A binder for this site on the DUF771 domain-containing protein from Bacilli had to cover aromatic and aliphatic side chains while satisfying the lysines, glutamates and asparagines among them. Burying the former is generally favorable, whereas burying the latter without partners is costly. All structures and outcomes here were computed, and none was checked by experiment.

Target: MVQILEVSVPIQIPENFVLVEKNEYRKLKENELLGSTWDMKDLRRKLKNMSSSSIKSKLLYPNQKFLDVKNGGFVKYPSGRGSDWRFGALKMANYIEENWSELMTKDDGISSKNK

Starting nanobody: QVQLQESGGGLVQPGGSLRLSCAASGFTFDVSVMNWVRQAPGEGREWVSSISFPGSLTYYADSVKGRFTIARDNVKNTLYLLMDSLKSDDTAVYYCARGGLGPPPDIESYKSWGQGTQVTVSS

Here is the predicted structure of the unmutated complex.
């Protein structure tokens, strides 16, 4: 019969770090985005520099009715020359996360048809 | 883990009313377009209604316009379908569904489905 010895080993957390639960860490990261506004550069950086035309064709224009601030969404669409894109950072980040698989696999209609 | 749980179905007489609820968890509800789809016995799935993130835009199938109202509570992560003036043709299993990218009523793109709640309209 094999005897099993179970031991507890203390793990020292380095002086400048704290241990947090994953759910609490996620909430802290979400609070960093609360109230923040992204421009197109910020959005592209979060999508690993996906081209702005791809982001527009896959995400922004097909979903404009839902995303537009004029309809209660979190995206300000440009109204003309000199107008800039603006995004509510928290909701845009959450929207990308919720739709990541589809965004990365969806044919944007531009690349396949324009090649 | 994504979960959608419908409730509020039952037996009702023609002309009656029901309120369906769908409790949602495991995803970020307030950036998801939410949908109701129904399936009558021996029929395919029929899109019923969709609602935008903040709830400001609602869409209805012609067969339910003026009788059904979709609503959402983004604090409670709950989707609702208020059904008034019910008809026997409304008898079906009603499903709550999480939308994907694109406008409704693209049932084939829906990412998550509940188990459904039975609505039976019978005298």
């Amino acid at each position: 019969m094999v005897q099993i010895l179970e031991v507890s080993v203390p793990i020292q957390i380095p002086e400048n770090f704290v241990l947090v639960e994953k759910n609490e860490y996620r909430k802290l990261k979400e609070n960093e985005l609360l109230g923040s506004t992204w421009d197109m550069k910020d959005l592209r950086r979060k999508l690993k520099n996906m081209s702005s035309s791809s982001i527009k064709s896959k995400l922004l224009y097909p979903n404009q009715k839902f995303l537009d601030v004029k309809n209660g969404g979190f995206v300000k669409y440009p109204s003309g020359r000199g107008s800039d894109w603006r995004f509510g950072a928290l909701k845009m980040a959450n929207y990308i996360e919720e739709n990541w698989s589809e965004l990365m696999t969806k044919d944007d209609g531009i690349s396949s048809k324009n090649k | 883990q994504v979960q959608l749980q419908e409730s509020g179905g039952g037996l009702v007489q023609p002309g009656g009313s029901l309120r369906l609820s769908c409790a949602a968890s495991g995803f970020t509800f307030d950036v998801s377009v939410m949908n109701w789809v129904r399936q009558a016995p021996g029929e395919g799935r029929e899109w019923v209604s969709s609602i935008s993130f903040p709830g400001s835009l609602t869409y209805y199938a012609d067969s339910v316009k003026g009788r059904f109202t979709i609503a959402r509570d983004n604090v409670k992560n709950t989707l609702y379908l208020l059904m008034d003036s019910l008809k026997s043709d409304d008898t079906a299993v009603y499903y709550c569904a999480r939308g994907g990218l694109g406008p409704p009523p693209d049932i084939e793109s829906y990412k998550s489905w509940g188990q459904g709640t039975q609505v039976t309209v019978s005298s």

Numbering ran sequentially along each chain, without an antibody scheme. The binder's CDR1 loop lay mainly against target K91, N94, Y95 and E98, CDR2 covered target F66 and N71 to F74, and CDR3 reached between target N63 and E102. Each step mutated the reference, the best design so far.

The first step combined F53W and R98H. Binder F53 had rested against target F66, L67, F74 and Y95, and R98 had formed a salt bridge with target E98. The predicted change in binding was a large decrease. No reliable complex emerged. Tryptophan may have crowded the patch, or the shorter, mostly neutral histidine may have lost the bridge.

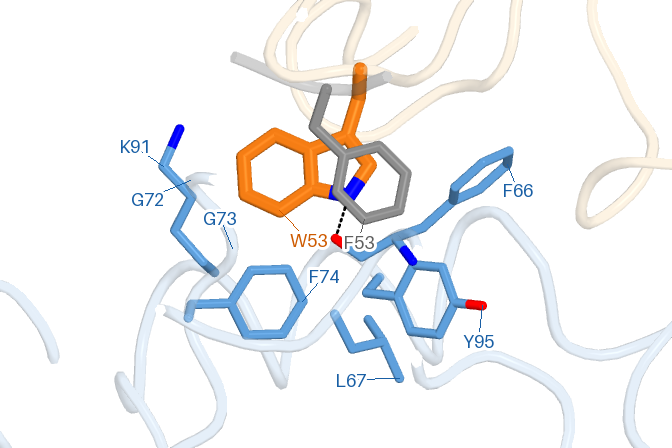
F53W, with the old side chain gray, the new one orange, and target residues including F66, F74 and Y95 blue. Here and below, any dashes link polar atoms that lie close in one sampled model; the description keeps to bonds found in a majority of the models.

S52N, P54S and G102Y altered residues that had touched, respectively, target F66, G72 and N63, the last through a backbone hydrogen bond. The variant gained predicted affinity and became the reference. Binder N52 and S54 kept their packing, N52 added a hydrogen bond to the target's N71 backbone, and Y102 lay against target K106. The binder's L101 backbone now bonded to target N63. Any of these additions could have helped.

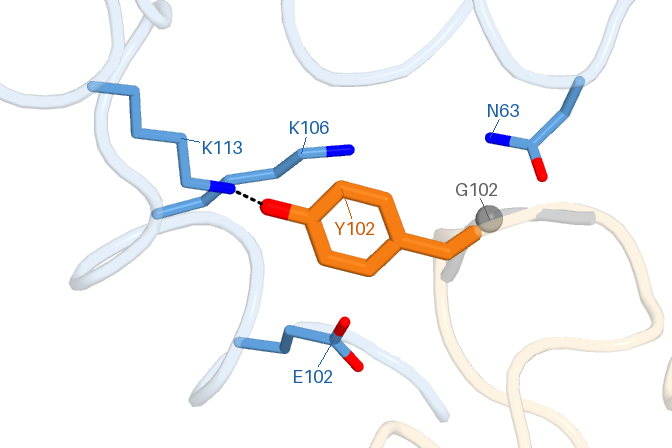
G102Y near target N63, E102 and K106.

Next came F27R, V33M and L57E, where the old residues had grazed target E98, met F66 and leaned on N71, respectively. The modelled grip was far looser. The binder could not be placed with confidence, perhaps because methionine needed more room or the new charges lacked partners.

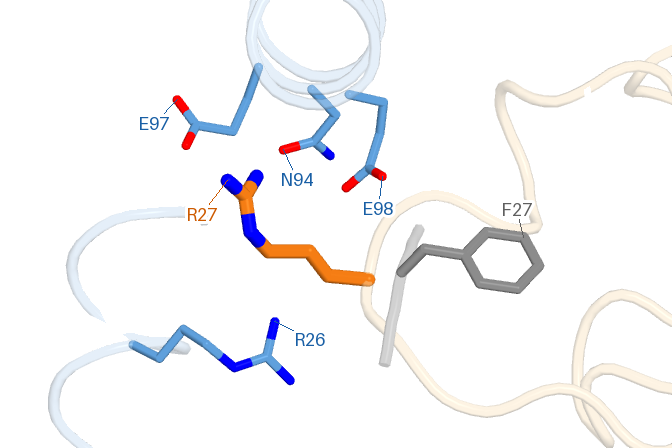
F27R, laid onto the earlier pose, near target N94, E97 and E98.

V33I and F53N changed the valine beside target F66 and the ring against target F66, L67, F74 and Y95. With both in place, predicted binding rose, and both were carried forward. Binder I33 reached target N63 as well as F66, while N53 retained only F74. Binder N52 and S54 gained hydrogen bonds to the target backbone at F66 and G72, although S56 lost its bond to target N71. The smaller residue may have let CDR2 settle differently, but isoleucine's extra reach could also have mattered.

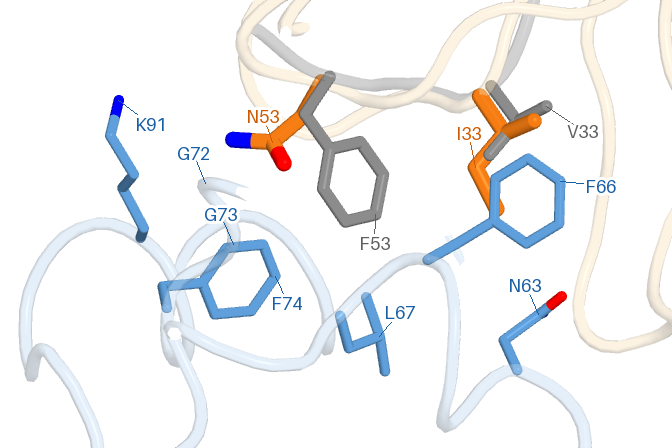
F53N and V33I near target N63, F66 and F74.

I51Y and N53L replaced residues that had brushed target F66 and contacted F74, respectively. Binding was predicted to be much weaker than for the reference. No trustworthy pose resulted. Position 51 usually faces into a nanobody's core, so tyrosine may have distorted CDR2, though leucine's share remained unknown.

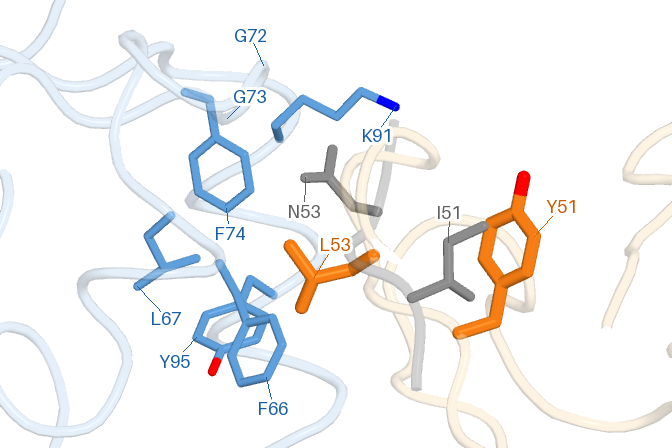
N53L and I51Y near target F66, L67 and F74.

G100S, L101P and Y102G rewrote the middle of CDR3. Binder G100 had hydrogen-bonded to target N63, and Y102 had touched target E102 and K106. Between them, L101 had nestled among target Y95, N99, E102 and L103, its backbone bonding to N63 and E102. Computed binding decreased sharply. S100 still bonded to target N63, but P101 touched only target F66, and binder P103 and P104 lost their packing. Proline lacks a backbone NH and restricts loop shape, which plausibly contributed.

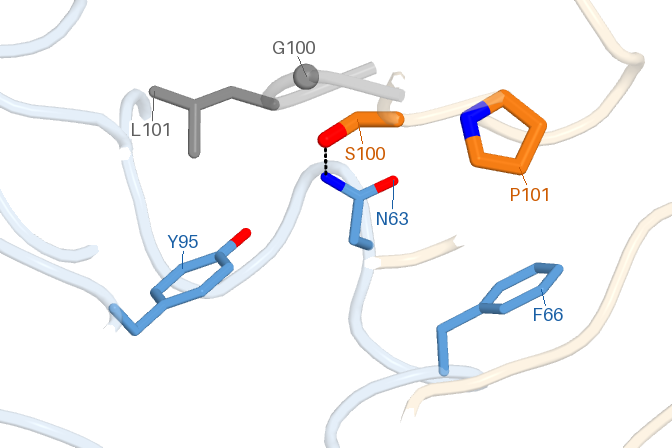
L101P and G100S near target N63, F66 and Y95, with the old binder laid onto the new pose.

N53K alone changed the asparagine beside target F74. The loss of predicted affinity was large, and no dependable complex formed. A long, charged side chain probably suited this largely hydrophobic patch poorly, especially with target K91 nearby.

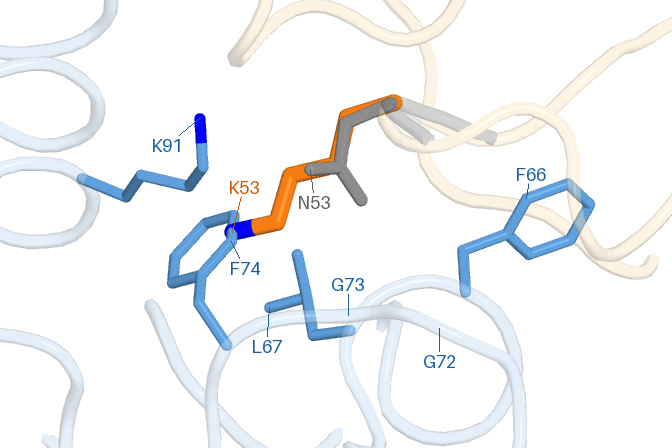
N53K, laid onto the earlier pose, near target F66, F74 and K91.

The following step made T28R, V31L and L101H. Binder T28 had hydrogen-bonded to target E98, V31 had fitted against target K91, N94 and Y95, and L101 had sat by target Y95 and L103. The expected grip was much looser. The pose was uncertain, and any of these bulkier replacements might have disturbed the fit against the target helices.

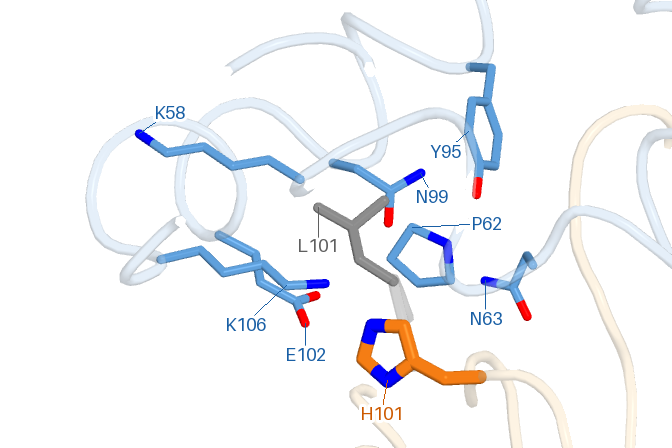
L101H, laid onto the earlier pose, near target Y95, N99 and E102.

R98K, L101T and P104D altered the salt bridge to target E98, the leucine by target Y95 and the proline on target F66. With these in place, predicted binding fell steeply, leaving no convincing pose. Lysine preserved the charge, so the two polar replacements for nonpolar packing seemed likelier causes, though neither was isolated.

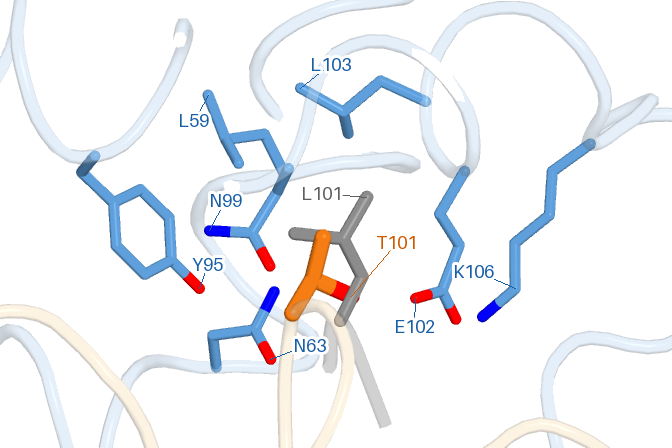
L101T near target L59, Y95 and L103.

N53F, G100S and Y102G changed residues that had met target F74, N63, and E102 with K106, respectively. The prediction was greatly weakened binding relative to the reference. F53 recovered its broad packing, but binder N52 and S54 lost their bonds to the target's F66 and G72 backbone. S100 bonded to target E102, and G102 to target N63. Both loops apparently adjusted, and more aromatic contact did not compensate.

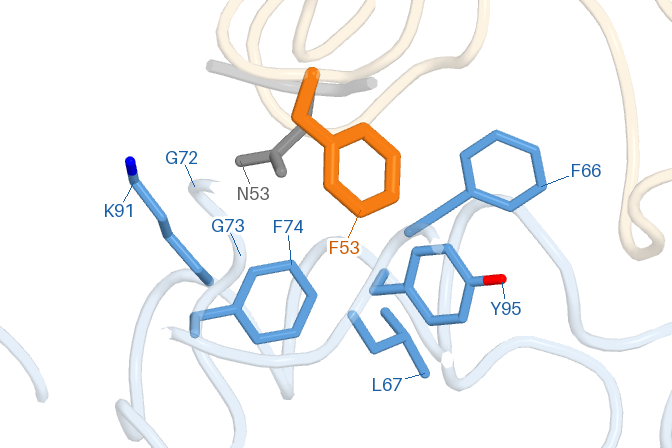
N53F near target F66, L67, F74 and Y95.

I33V, N52S and N53F restored starting residues. I33 had touched target N63 and F66, N52 had bonded to the target's F66 and N71 backbone, and N53 had met target F74. Predicted binding showed essentially no change. The N52 and S54 hydrogen bonds disappeared, while the ring's packing and the bond from S56 to target N71 returned. These looked like comparable ways to cover one patch, and the reference stayed.

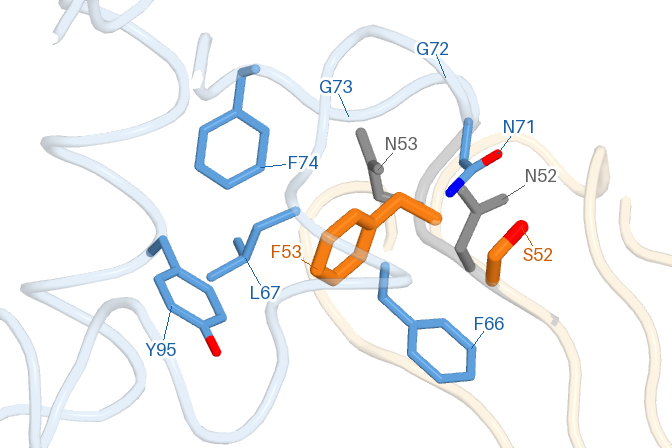
N53F and N52S near target F66, N71 and F74.

V31Y replaced the valine against target K91, N94 and Y95. Predicted affinity suffered a large loss, with no reliable placement. The position probably lay too close to the target helix to accommodate a ring.

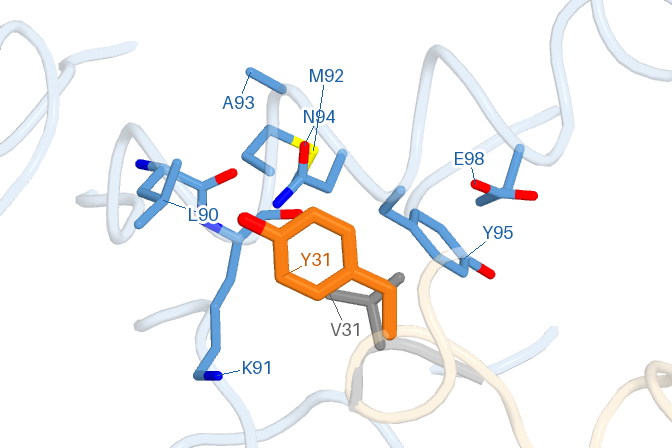
V31Y, laid onto the earlier pose, near target K91, N94 and Y95.

L101V changed the leucine among target Y95, N99, E102 and L103. The modelled hold was far looser, and the pose became uncertain. Valine is also hydrophobic but is shorter and branches nearer the backbone, suggesting that leucine's reach and shape mattered.

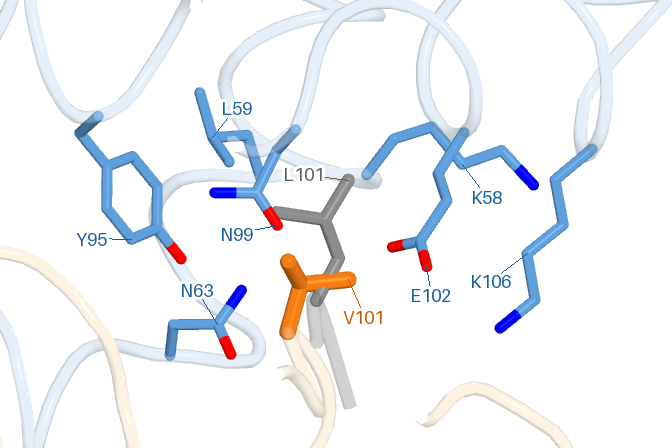
L101V near target Y95, N99 and E102.

Y59T replaced a tyrosine that had hydrogen-bonded to target K65 and lain against K65 and F66. With threonine in place, predicted binding rose, making this the reference. T59 only skimmed those residues, and binder L101 lost its backbone bond to target N63. The contacts did not explain the gain.

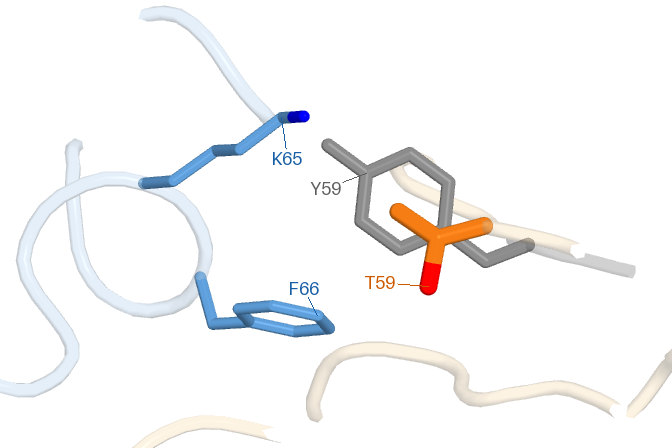
Y59T near target K65 and F66.

F27I, G99E and Y102F followed. The first two positions had grazed target E98 and N99, and Y102 had rested on target K106. Binding was computed to be far weaker than for the reference. No credible pose emerged, perhaps because glutamate added bulk and charge where glycine had allowed a close fit.

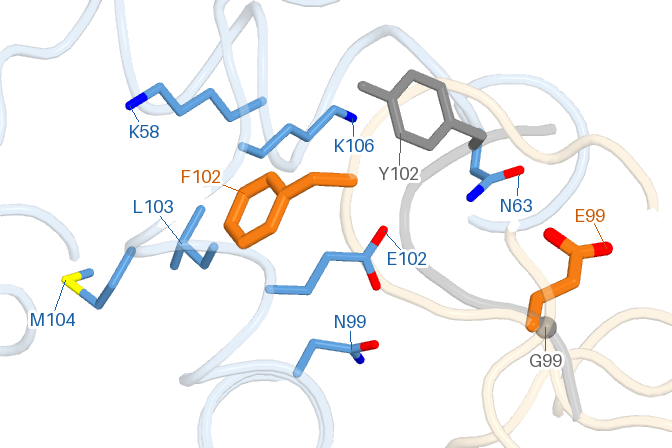
Y102F and G99E, laid onto the earlier pose, near target N99, E102 and K106.

G100T, L101T and P103D changed a glycine bonded to target N63, a leucine spanning target Y95 to K106, and a proline against target P62. The predicted decrease in binding was large. D103 formed a salt bridge with target K65, but T101 shifted to target N63 and F66, and binder Y102 and P104 lost their packing. The new charge pair apparently could not offset a displaced loop.

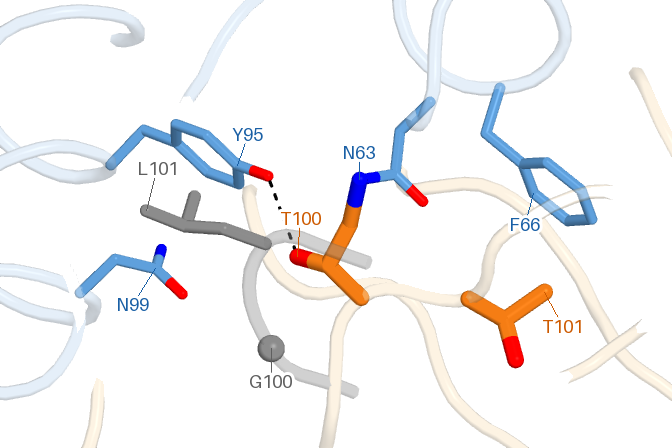
L101T and G100T near target N63, F66 and Y95, with the old binder laid onto the new pose.

Y102G alone removed the ring on target K106. Predicted affinity was about equal, and the reference kept tyrosine. The backbones of binder G102 and L101 bonded to target N63 in place of G100, possibly offsetting the lost K106 contacts. In hindsight, this cast suspicion on G100S in the earlier combination with N53F and Y102G.

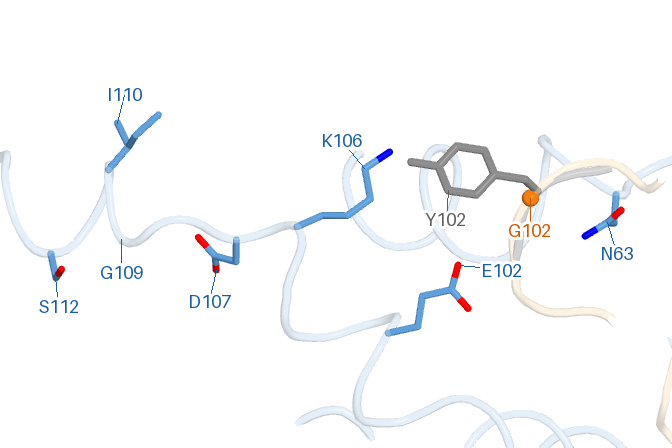
Y102G near target N63, E102 and K106.

T28L, I33V and N53M altered residues that had met target N94 and E98, N63 and F66, and F74, respectively. The predicted grip was looser. M53 reached target L67, F74 and Y95, but L28 lacked threonine's side-chain hydrogen bond to target E98, and V33 no longer touched target N63. These losses, along with lost CDR3 backbone bonds, may have outweighed the added packing.

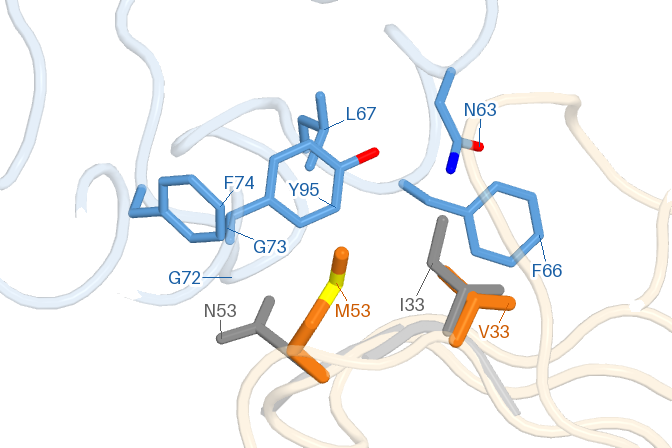
N53M and I33V near target N63, F66, F74 and Y95.

The best design carried V33I, S52N, F53N, P54S, Y59T and G102Y, and was predicted to bind far better than the start, in a confidently modelled complex.

Final nanobody: QVQLQESGGGLVQPGGSLRLSCAASGFTFDVSIMNWVRQAPGEGREWVSSINNSGSLTTYADSVKGRFTIARDNVKNTLYLLMDSLKSDDTAVYYCARGGLYPPPDIESYKSWGQGTQVTVSS

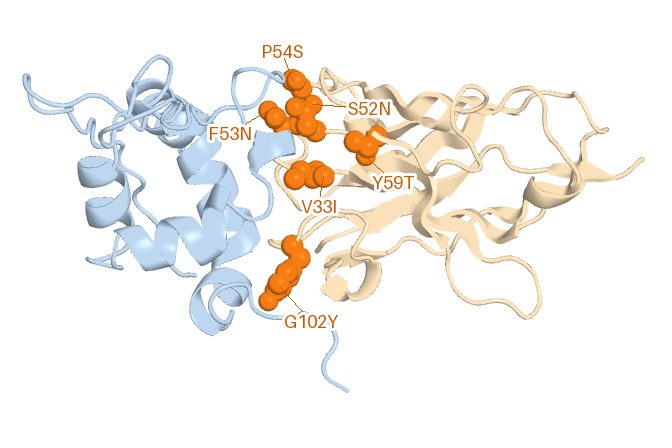
The final complex, with the target pale blue, the binder pale orange and the mutated side chains as orange spheres.

The predictions favored leucine at binder position 101, reaching target Y95 and L103, and a compact valine at 31. Around target F66 and its neighboring loop, they favored binder I33 with small polar residues at 52 to 54 and hydrogen bonds to the target backbone, although F53 with V33 and S52 did about as well. Threonine was preferred to tyrosine at binder 59, and the ring at 102 was dispensable. Binder T28 and R98 paired with target E98, D30 with target K91, and P104 with target F66 in the best design, though none was tested alone. The predictions argued most directly against a ring at binder 31, lysine at 53 and a shortened side chain at 101, and more tentatively against replacing the glycines at 99 and 100.